# Designing a minibinder against a clostridial thioesterase

Our target is 4-hydroxybenzoyl-CoA thioesterase from Clostridia, possibly a single domain of it. The site combines strands and loops, with nonpolar patches set among positively charged side chains.

Target sequence: MISESKIIVRYQETDQMGIAHHSVYPVWFEVARTDFIKKLGITYSEIEKMGVMLPLTEVTCKYYKGTRYEDELTVTARVLSVSPSRMTFGYQVFLPGEKRPVSEGTTSHGFVDSGTFRAMNLKKRFPKLYQDLFDSIELRDAGG

Starting minibinder, 87 residues: GEGVKYELVIDKNLRRELIKKYPDGLVTLTGGPDLSPEQRKEFEALLKEIKNAPLEEKIEKVVAFMSEVKEEIDKELDEVDNDPENQ

The predicted pose of the binder on its target:
């Protein structure tokens, strides 16, 4: 499963040269991740009501080509891996008509109980959600 | 919980410098995920202690605190994943 989100680069997201700040890419990833979860058939707010927090434990970003004010971006999200305690998303950012991404990144999230602030085993506590995340993983580079 | 759910009261210059220097992981700790009540109390005490410190000292102290928080949660997450009964 791969989600696609449309983003238009805003003026306040750019530097004095009209290029988007590197610090805004994780915000675009957040938009894409939210859309991915909706495509899975649940919302972040529903996950939170279950008592699951998803603290971000790591983010990576690679920048191949700058993006500019008013660029129309497609940001993709997919689950790369899931374990009983963690999940990792992968992201790609595309300019219109370009086959290669201008940026790629990952975010890693822990599963934490909102009442205790302790790590939880999602596979045991919410086996359907865990399985849906696991089943969303696509085999990359099949044939490659 | 996506987006900014919690606003930690920190200097805007400090926040911007933290984002620039630590684009992975630590950005979310300054504007993102919940600290425990005990960790939040400790963070607020740290912010009071360094209120008038030079910007470089503020960055160093906040980074050290957030690194400790990350190490604690990573240890718990690893314990869950490494338990044979959880495989």
């Amino acid at each position: 499963m791969i989600s696609e989100s449309k983003i238009i680069v805003r003026y306040q997201e750019t530097d004095q040269m009209g290029i988007a700040h590197h610090s805004v890419y994780p915000v675009w990833f957040e938009v894409a991740r939210t859309d991915f979860i909706k495509k899975l058939g649940i919302t972040y707010s529903e996950i939170e009501k279950m008592g699951v927090m998803l603290p971000l434990t790591e983010v990576t970003c690679k920048y191949y080509k700058g993006t500019r004010y008013e660029d129309e971006l497609t940001v993709t999200a997919r689950v790369l891996s899931v374990s009983p305690s963690r999940m990792t998303f992968g992201y790609q950012v595309f300019l219109p008509g370009e086959k290669r991404p201008v940026s790629e990144g990952t975010t890693s999230h822990g599963f934490v109980d909102s009442g205790t602030f302790r790590a939880m085993n999602l596979k045991k506590r919410f086996p359907k959600l865990y399985q849906d995340l696991f089943d969303s993983i696509e085999l990359r580079d099949a044939g490659g | 919980g996506e987006g900014v759910k919690y606003e930690l009261v920190i200097d805007k210059n400090l926040r911007r410098e933290l984002i620039k220097k630590y684009p992975d992981g630590l950005v979310t700790l300054t504007g993102g995920p919940d600290l425990s009540p005990e960790q939040r109390k400790e963070f607020e005490a740290l912010l009071k202690e360094i209120k008038n410190a030079p910007l470089e000292e503020k960055i160093e102290k906040v980074v050290a605190f957030m690194s400790e928080v990350k190490e604690e949660i990573d240890k718990e997450l690893d314990e869950v994943d490494n338990d044979p009964e959880n495989q």

The binder's second helix lies across the target's Ser85, Arg86, Val112 and Arg118. All structures here are computed, so every binding effect is a prediction rather than a measurement. Each variant is built from, and compared with, the best design so far, which we call the baseline.

## The second helix and the binder's loops

We begin with E2D and E76D. Binder Glu2 sits near the like-charged target Glu30, while Glu76, on the helix, forms a salt bridge with target Arg118 and a hydrogen bond to the Ala119 backbone. With both acids shortened, predicted affinity holds steady, and the baseline stays. Asp2 has no lasting contact and Asp76 keeps both interactions, so the shorter reach apparently suffices.

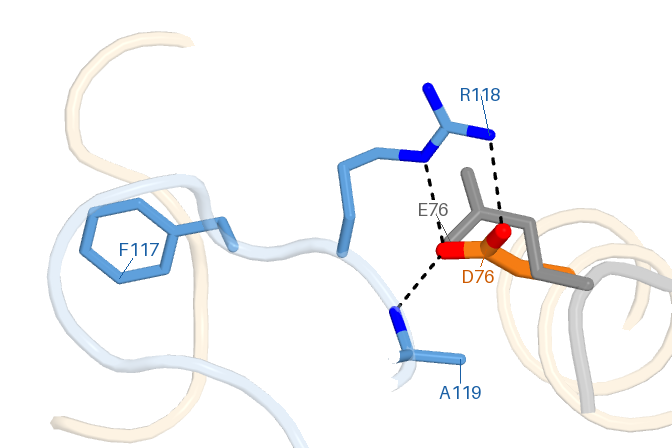
E76D beside target Phe117, Arg118 and Ala119, with the old side chain gray, the new one orange and target residues blue. The close-ups each come from a single predicted structure, whose polar contacts are dashed; a bond that most other predictions lack is treated as absent in the text.

Next come D34K and D81I. Binder Asp34 rests on target Met53, while Asp81 hydrogen-bonds to target Ser83 and Ser85 and pairs with Arg86. In the models, these substitutions appear to compromise binding severely. No reliable pose emerges. Isoleucine cannot make those polar bonds, a likely cause, though the charge reversal at 34 may contribute.

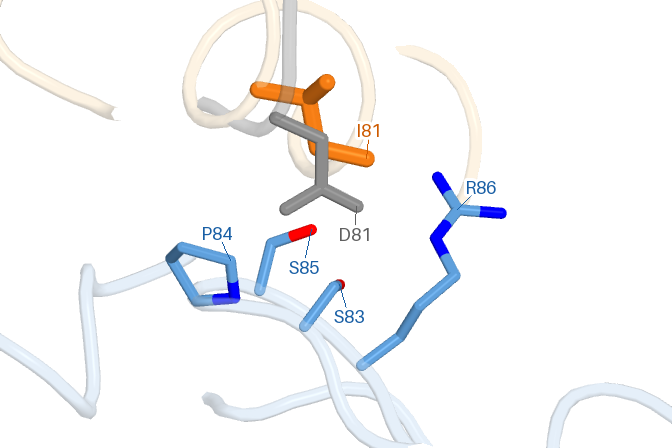
D81I with target Ser83, Pro84, Ser85 and Arg86.

E2Q and G3K remove the binder's charge near target Glu30 and replace a glycine with no regular partner. The pair is predicted to be binding-neutral. The pose shifts, Gln2 grazes target Glu48 and Lys3 stays free, suggesting that the repulsion costs little.

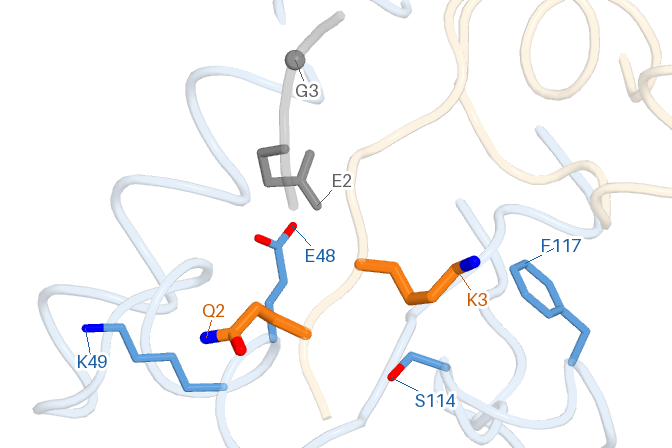
E2Q and G3K near target Glu48, Lys49, Ser114 and Phe117, with the old binder laid onto the new pose.

Now take T28S and I73F. Binder Thr28, on the third strand, touches target Leu56, and helical Ile73 touches target Val112. With these changes, predicted affinity rises, and both enter the baseline. Ser28 loses its contact, while Phe73 spreads over target Pro55, Thr57 and Val112. Binder Pro33 also reaches Val112, and binder Asp83 pairs with target Lys124. The broader ring plausibly covers this patch better, although neither substitution is tested alone.

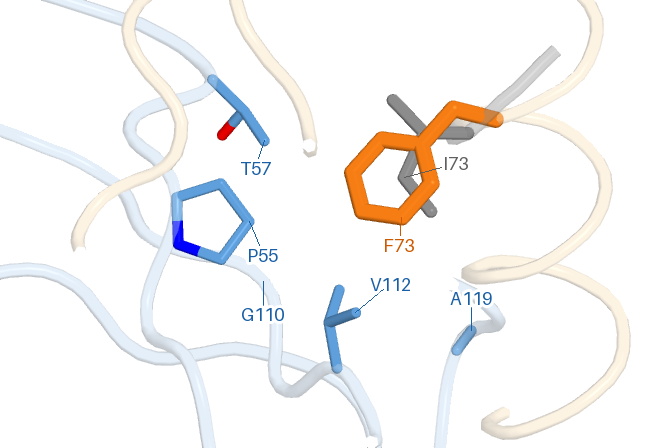
I73F among target Pro55, Thr57, Gly110, Val112 and Ala119.

## The amino terminus, helix face and tail

E2Y and E76Y put tyrosines in place of two acids. In this baseline, binder Glu2 also engages target Arg33, Tyr44 and Leu56, and Glu76 still holds target Arg118. The computed result is much weaker binding, with no dependable pose. Lost salt bridges or added bulk could be responsible.

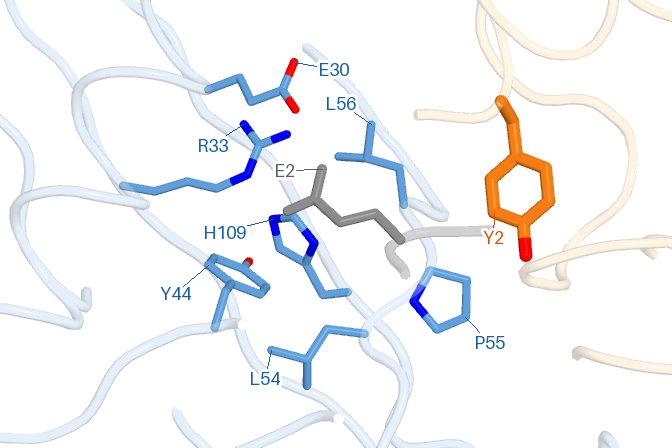
E2Y laid onto the earlier pose, near target Glu30, Arg33, Tyr44 and Leu56.

E2D returns, now with V80F. Binder Val80 nestles among target Pro84, Ser85, Ala119, Met120 and Asn121. This pair is a large predicted loss, and the binder cannot be placed confidently. Since E2D is tolerated in the starting design, the likelier problem is a ring too large for valine's niche.

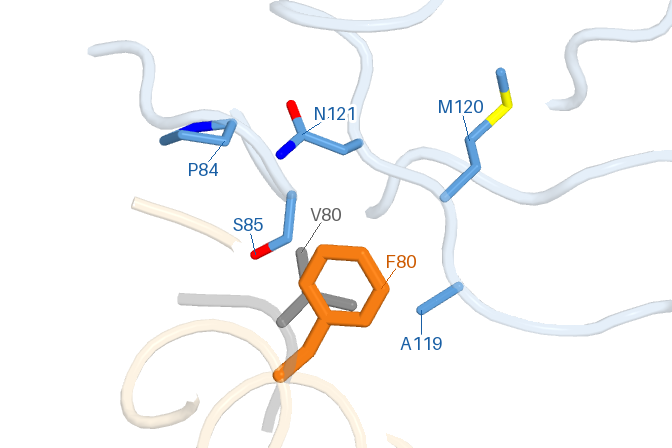
V80F among target Pro84, Ser85, Ala119, Met120 and Asn121.

K70S and V80L put leucine in that niche and shorten a binder lysine that brushes target Thr57. Predicted affinity falls, again without a trustworthy pose. Even one extra carbon may crowd position 80, though we cannot exclude an effect of Ser70.

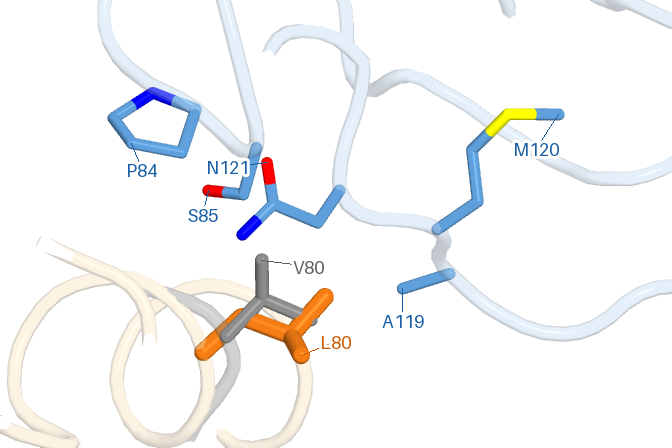
V80L with target Pro84, Ser85 and Ala119 through Asn121.

Consider L77W and N86E. Binder Leu77 lies against target Ser85, Arg86 and Gly110, while the binder's tail residue Asn86 meets target Pro84, Asn121 and Lys123. As modeled, the pair appears to compromise binding. Yet Trp77 reaches more of the target, and Glu86 forms salt bridges with target Lys123 and Lys124. Binder Glu2 and Val80 shed some interactions, but the contacts do not clearly explain the decline.

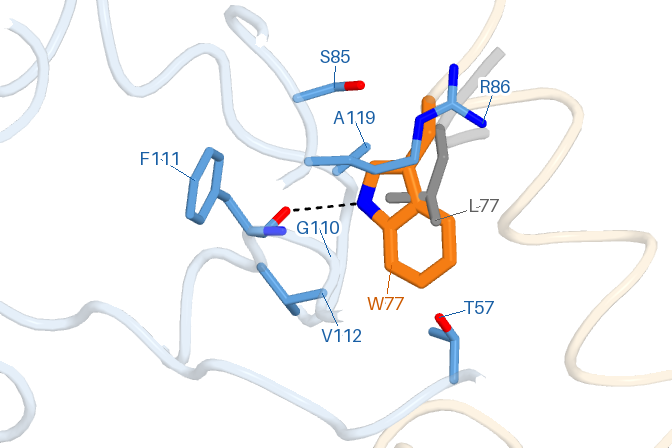
L77W amid target Thr57, Ser85, Arg86, Gly110, Phe111, Val112 and Ala119.

F73L and L77K alter the ring covering target Pro55, Thr57 and Val112, and the leucine against target Arg86. Together they are a predicted loss. Leu73 gives up Pro55 and Thr57, and Lys77 brings a positive charge beside Arg86. Reduced coverage and repulsion probably both matter.

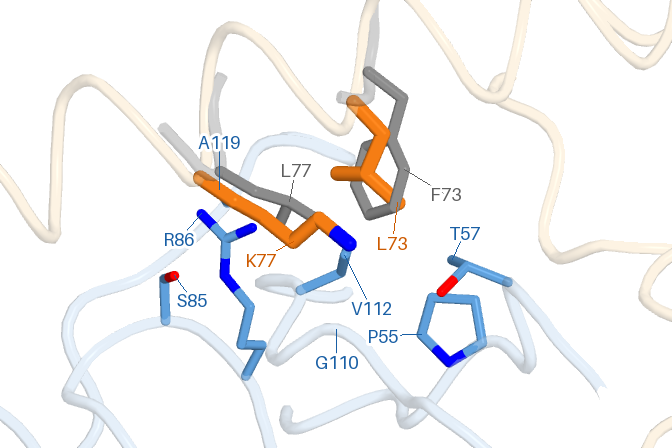
L77K and F73L with target Pro55, Thr57, Ser85, Arg86 and Val112.

D81V and N86Q change the binder's hydrogen-bonding partners for target Ser83, Ser85 and Asn121. Computed affinity drops. The pose shifts, Val81 touches only target Pro84, and Gln86 disengages. As with isoleucine, a nonpolar residue at 81 seems a poor match for two serines and an arginine.

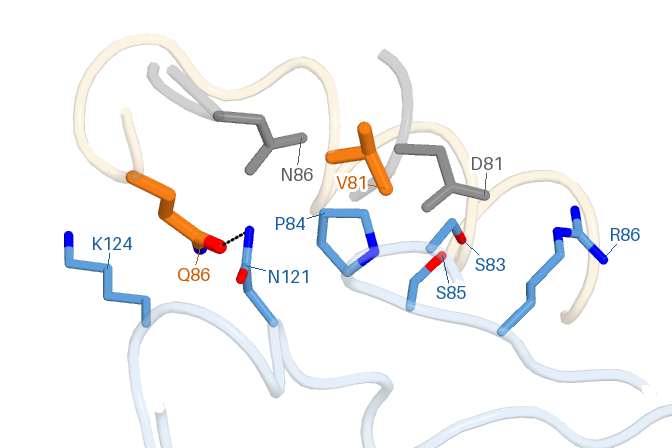
D81V and N86Q near target Ser83 through Arg86, Asn121 and Lys124.

F73L now comes with L77G, trimming the side chain on target Val112 and removing the one on target Arg86 and Gly110. In the models, binding appears to suffer greatly, and no convincing pose remains. Alongside Leu73, then, glycine fares worse than lysine, perhaps because it offers no side-chain packing and loosens the helix.

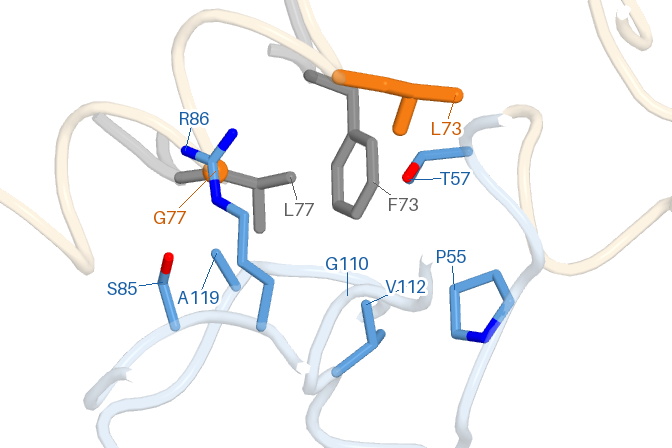
L77G and F73L laid onto the earlier pose, by target Pro55, Thr57, Arg86, Gly110 and Val112.

With P33D and E76I, we replace a loop proline resting on target Pro55 and Val112, and the glutamate paired with target Arg118. This is a large predicted loss, leaving no reliable complex. A charge facing a nonpolar patch is a plausible cause, as is branched isoleucine in the helix.

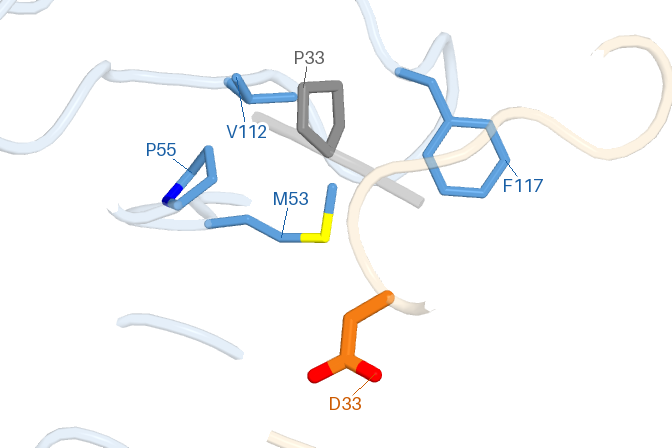
P33D laid onto the earlier pose, beside target Met53, Pro55, Val112 and Phe117.

E2S and F73K exchange the acid at target Arg33 and the ring over target Pro55, Thr57 and Val112. Expected affinity falls. In a shifted pose, Ser2 is free, and Lys73 retains Val112 and bonds to the target's Phe117 backbone. Binder Pro33 loses its packing. This patch seems to prefer a broad nonpolar partner.

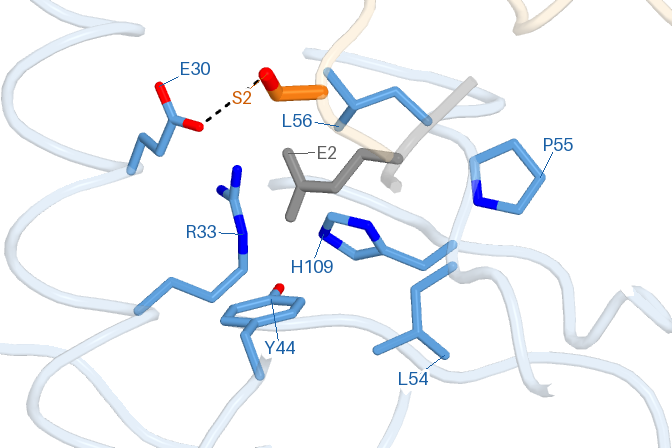
E2S near target Glu30, Arg33, Tyr44 and Leu56.

F73I and E76P restore the original isoleucine on that patch and replace the partner of target Arg118. By prediction, they weaken binding sharply, and no credible pose is found. Because the starting design docks with Ile73, suspicion falls mainly on proline, which tends to break helices.

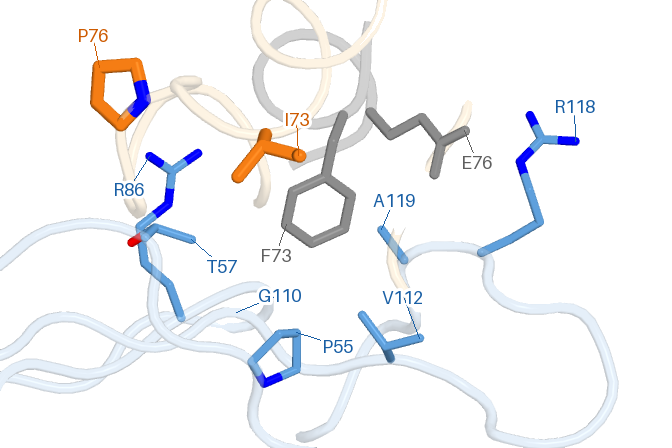
F73I and E76P laid onto the earlier pose, with target Pro55, Thr57, Val112, Arg118 and Ala119.

V80A and N86H modify two binder residues that both touch target Pro84 and Asn121. The pair is a modeled loss. Ala80 keeps only target Ala119 and a backbone bond to Asn121, while His86 finds no steady partner. Alanine may underfill the niche, and the tail's lost contacts may add to the cost.

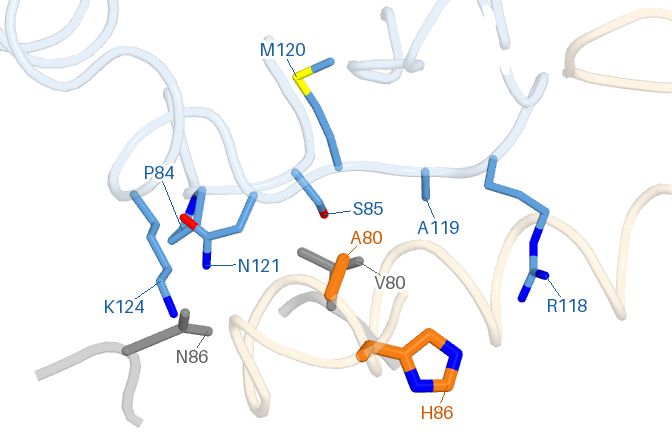
V80A and N86H with target Pro84, Ser85, Ala119, Asn121 and Lys124.

## The flanks of the helix

E2L and D74Y replace the acid engaging target Arg33 and Tyr44, and a helical aspartate that only skims target Arg86. Predicted affinity holds steady, so neither is kept. Leu2 is unengaged, while Tyr74 lies against target Thr57 and bonds to its backbone. Either Glu2 contributes little or tyrosine compensates.

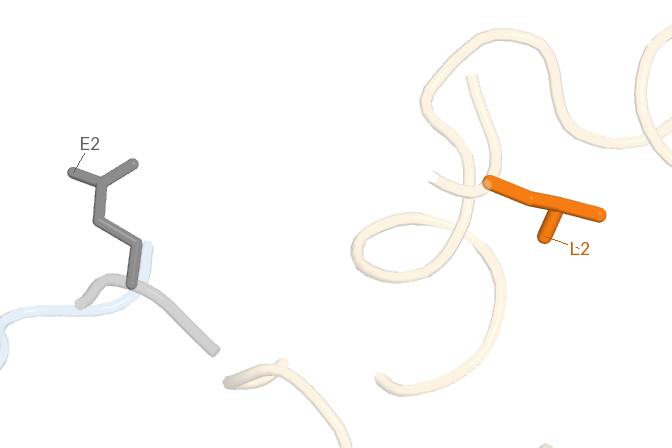
E2L with the old binder laid onto the new pose and no target residue close enough to draw.

G1F and E76W add rings at binder Gly1, loosely touching target Glu48 and Met53 through Pro55, and at the partner of target Arg118. In the models, they appear to compromise binding. Phe1 meets target Met53 and Leu54. Trp76 still leans on Arg118 but lacks the salt bridge and the hydrogen bond to target Ala119. Its bulk may also disturb the fit, since binder Pro33 and Asp81 lose some packing.

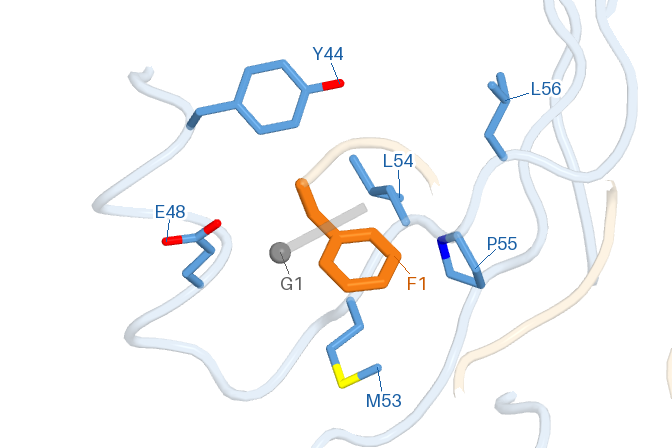
G1F near target Tyr44, Glu48 and Met53 through Leu56.

D74F and E76A remove the acids facing target Arg86 and Arg118. The pair is computed to be binding-neutral, and the baseline stands. Phe74 settles on target Thr57, and Ala76 scarcely reaches target Ala119. The Arg118 salt bridge thus seems dispensable here, possibly because the new packing offsets it.

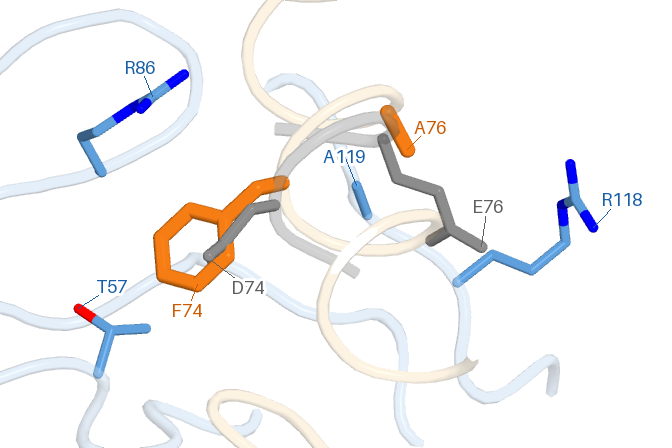
E76A and D74F with target Thr57, Arg86, Arg118 and Ala119.

## The second strand and adjoining loop

Y22E and D24S change binder Tyr22, a strand residue without lasting target contact, and Asp24, a loop residue grazing target Val59. Predicted affinity rises greatly, and both join the baseline. Neither new residue holds onto the target, but the pose shifts. Binder Ile19 and Val27 meet target His22, Val27 pairs backbones with target Tyr63, and binder Glu2 releases target Arg33. The substitutions may indirectly let the binder's sheet settle against the target's strand, though the contacts do not show how, or which one matters.

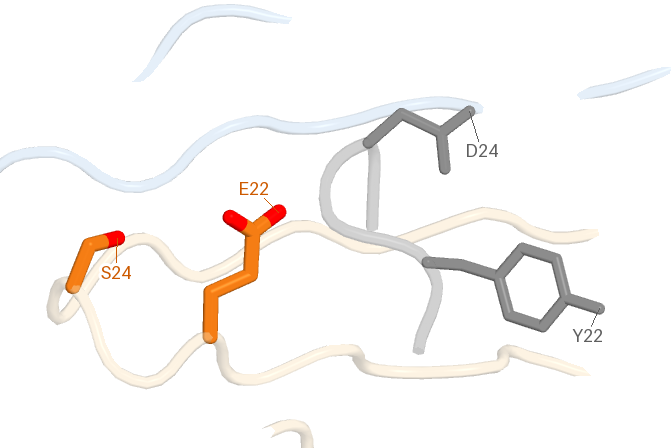
D24S and Y22E with the old binder laid onto the new pose and no target residue close enough to draw.

## The whole interface

That variant is our best overall. It carries Y22E, D24S, T28S and I73F, and is predicted to bind far better than the start, through a confidently modeled interface.

Final sequence: GEGVKYELVIDKNLRRELIKKEPSGLVSLTGGPDLSPEQRKEFEALLKEIKNAPLEEKIEKVVAFMSEVKEEFDKELDEVDNDPENQ

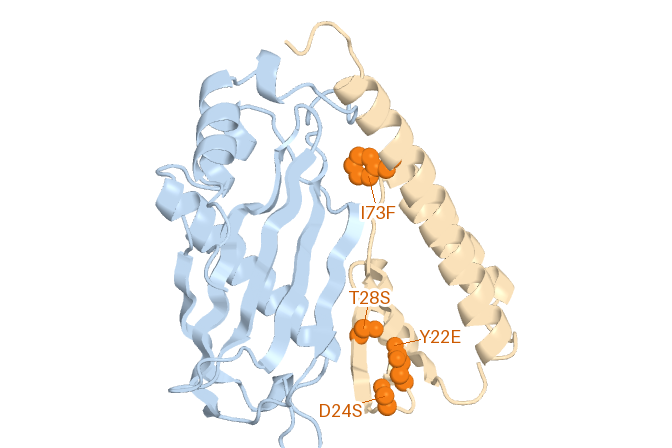
The final complex, with the target pale blue, the binder pale orange and side chains that differ from the start as orange spheres.

So what does this target want? On the binder's helix, the predictions favor an aromatic ring at 73 over target Pro55, Thr57 and Val112, leucine at 77, a valine-sized residue at 80, and aspartate at 81 for target Ser83, Ser85 and Arg86. In the tail, they favor asparagine at 86, bonded to target Asn121. Binder positions 2 and 74 are more forgiving, and 76 accepts either acid, or alanine alongside Phe74.

The favored pose also pairs strands, with binder Val27, Leu29 and Gly31 bonding backbone to backbone with target Tyr63, Cys61 and Val59. It comes with Glu22 and Ser24 in the binder, so residues outside the contact surface deserve attention.

Because substitutions come in pairs, these preferences remain inferences. With that caution, the predictions argue against charges at binder positions 33, 73 and 77, glycine or tryptophan at 77, resizing 80, nonpolar residues at 81, and proline or bulky hydrophobic side chains at 76.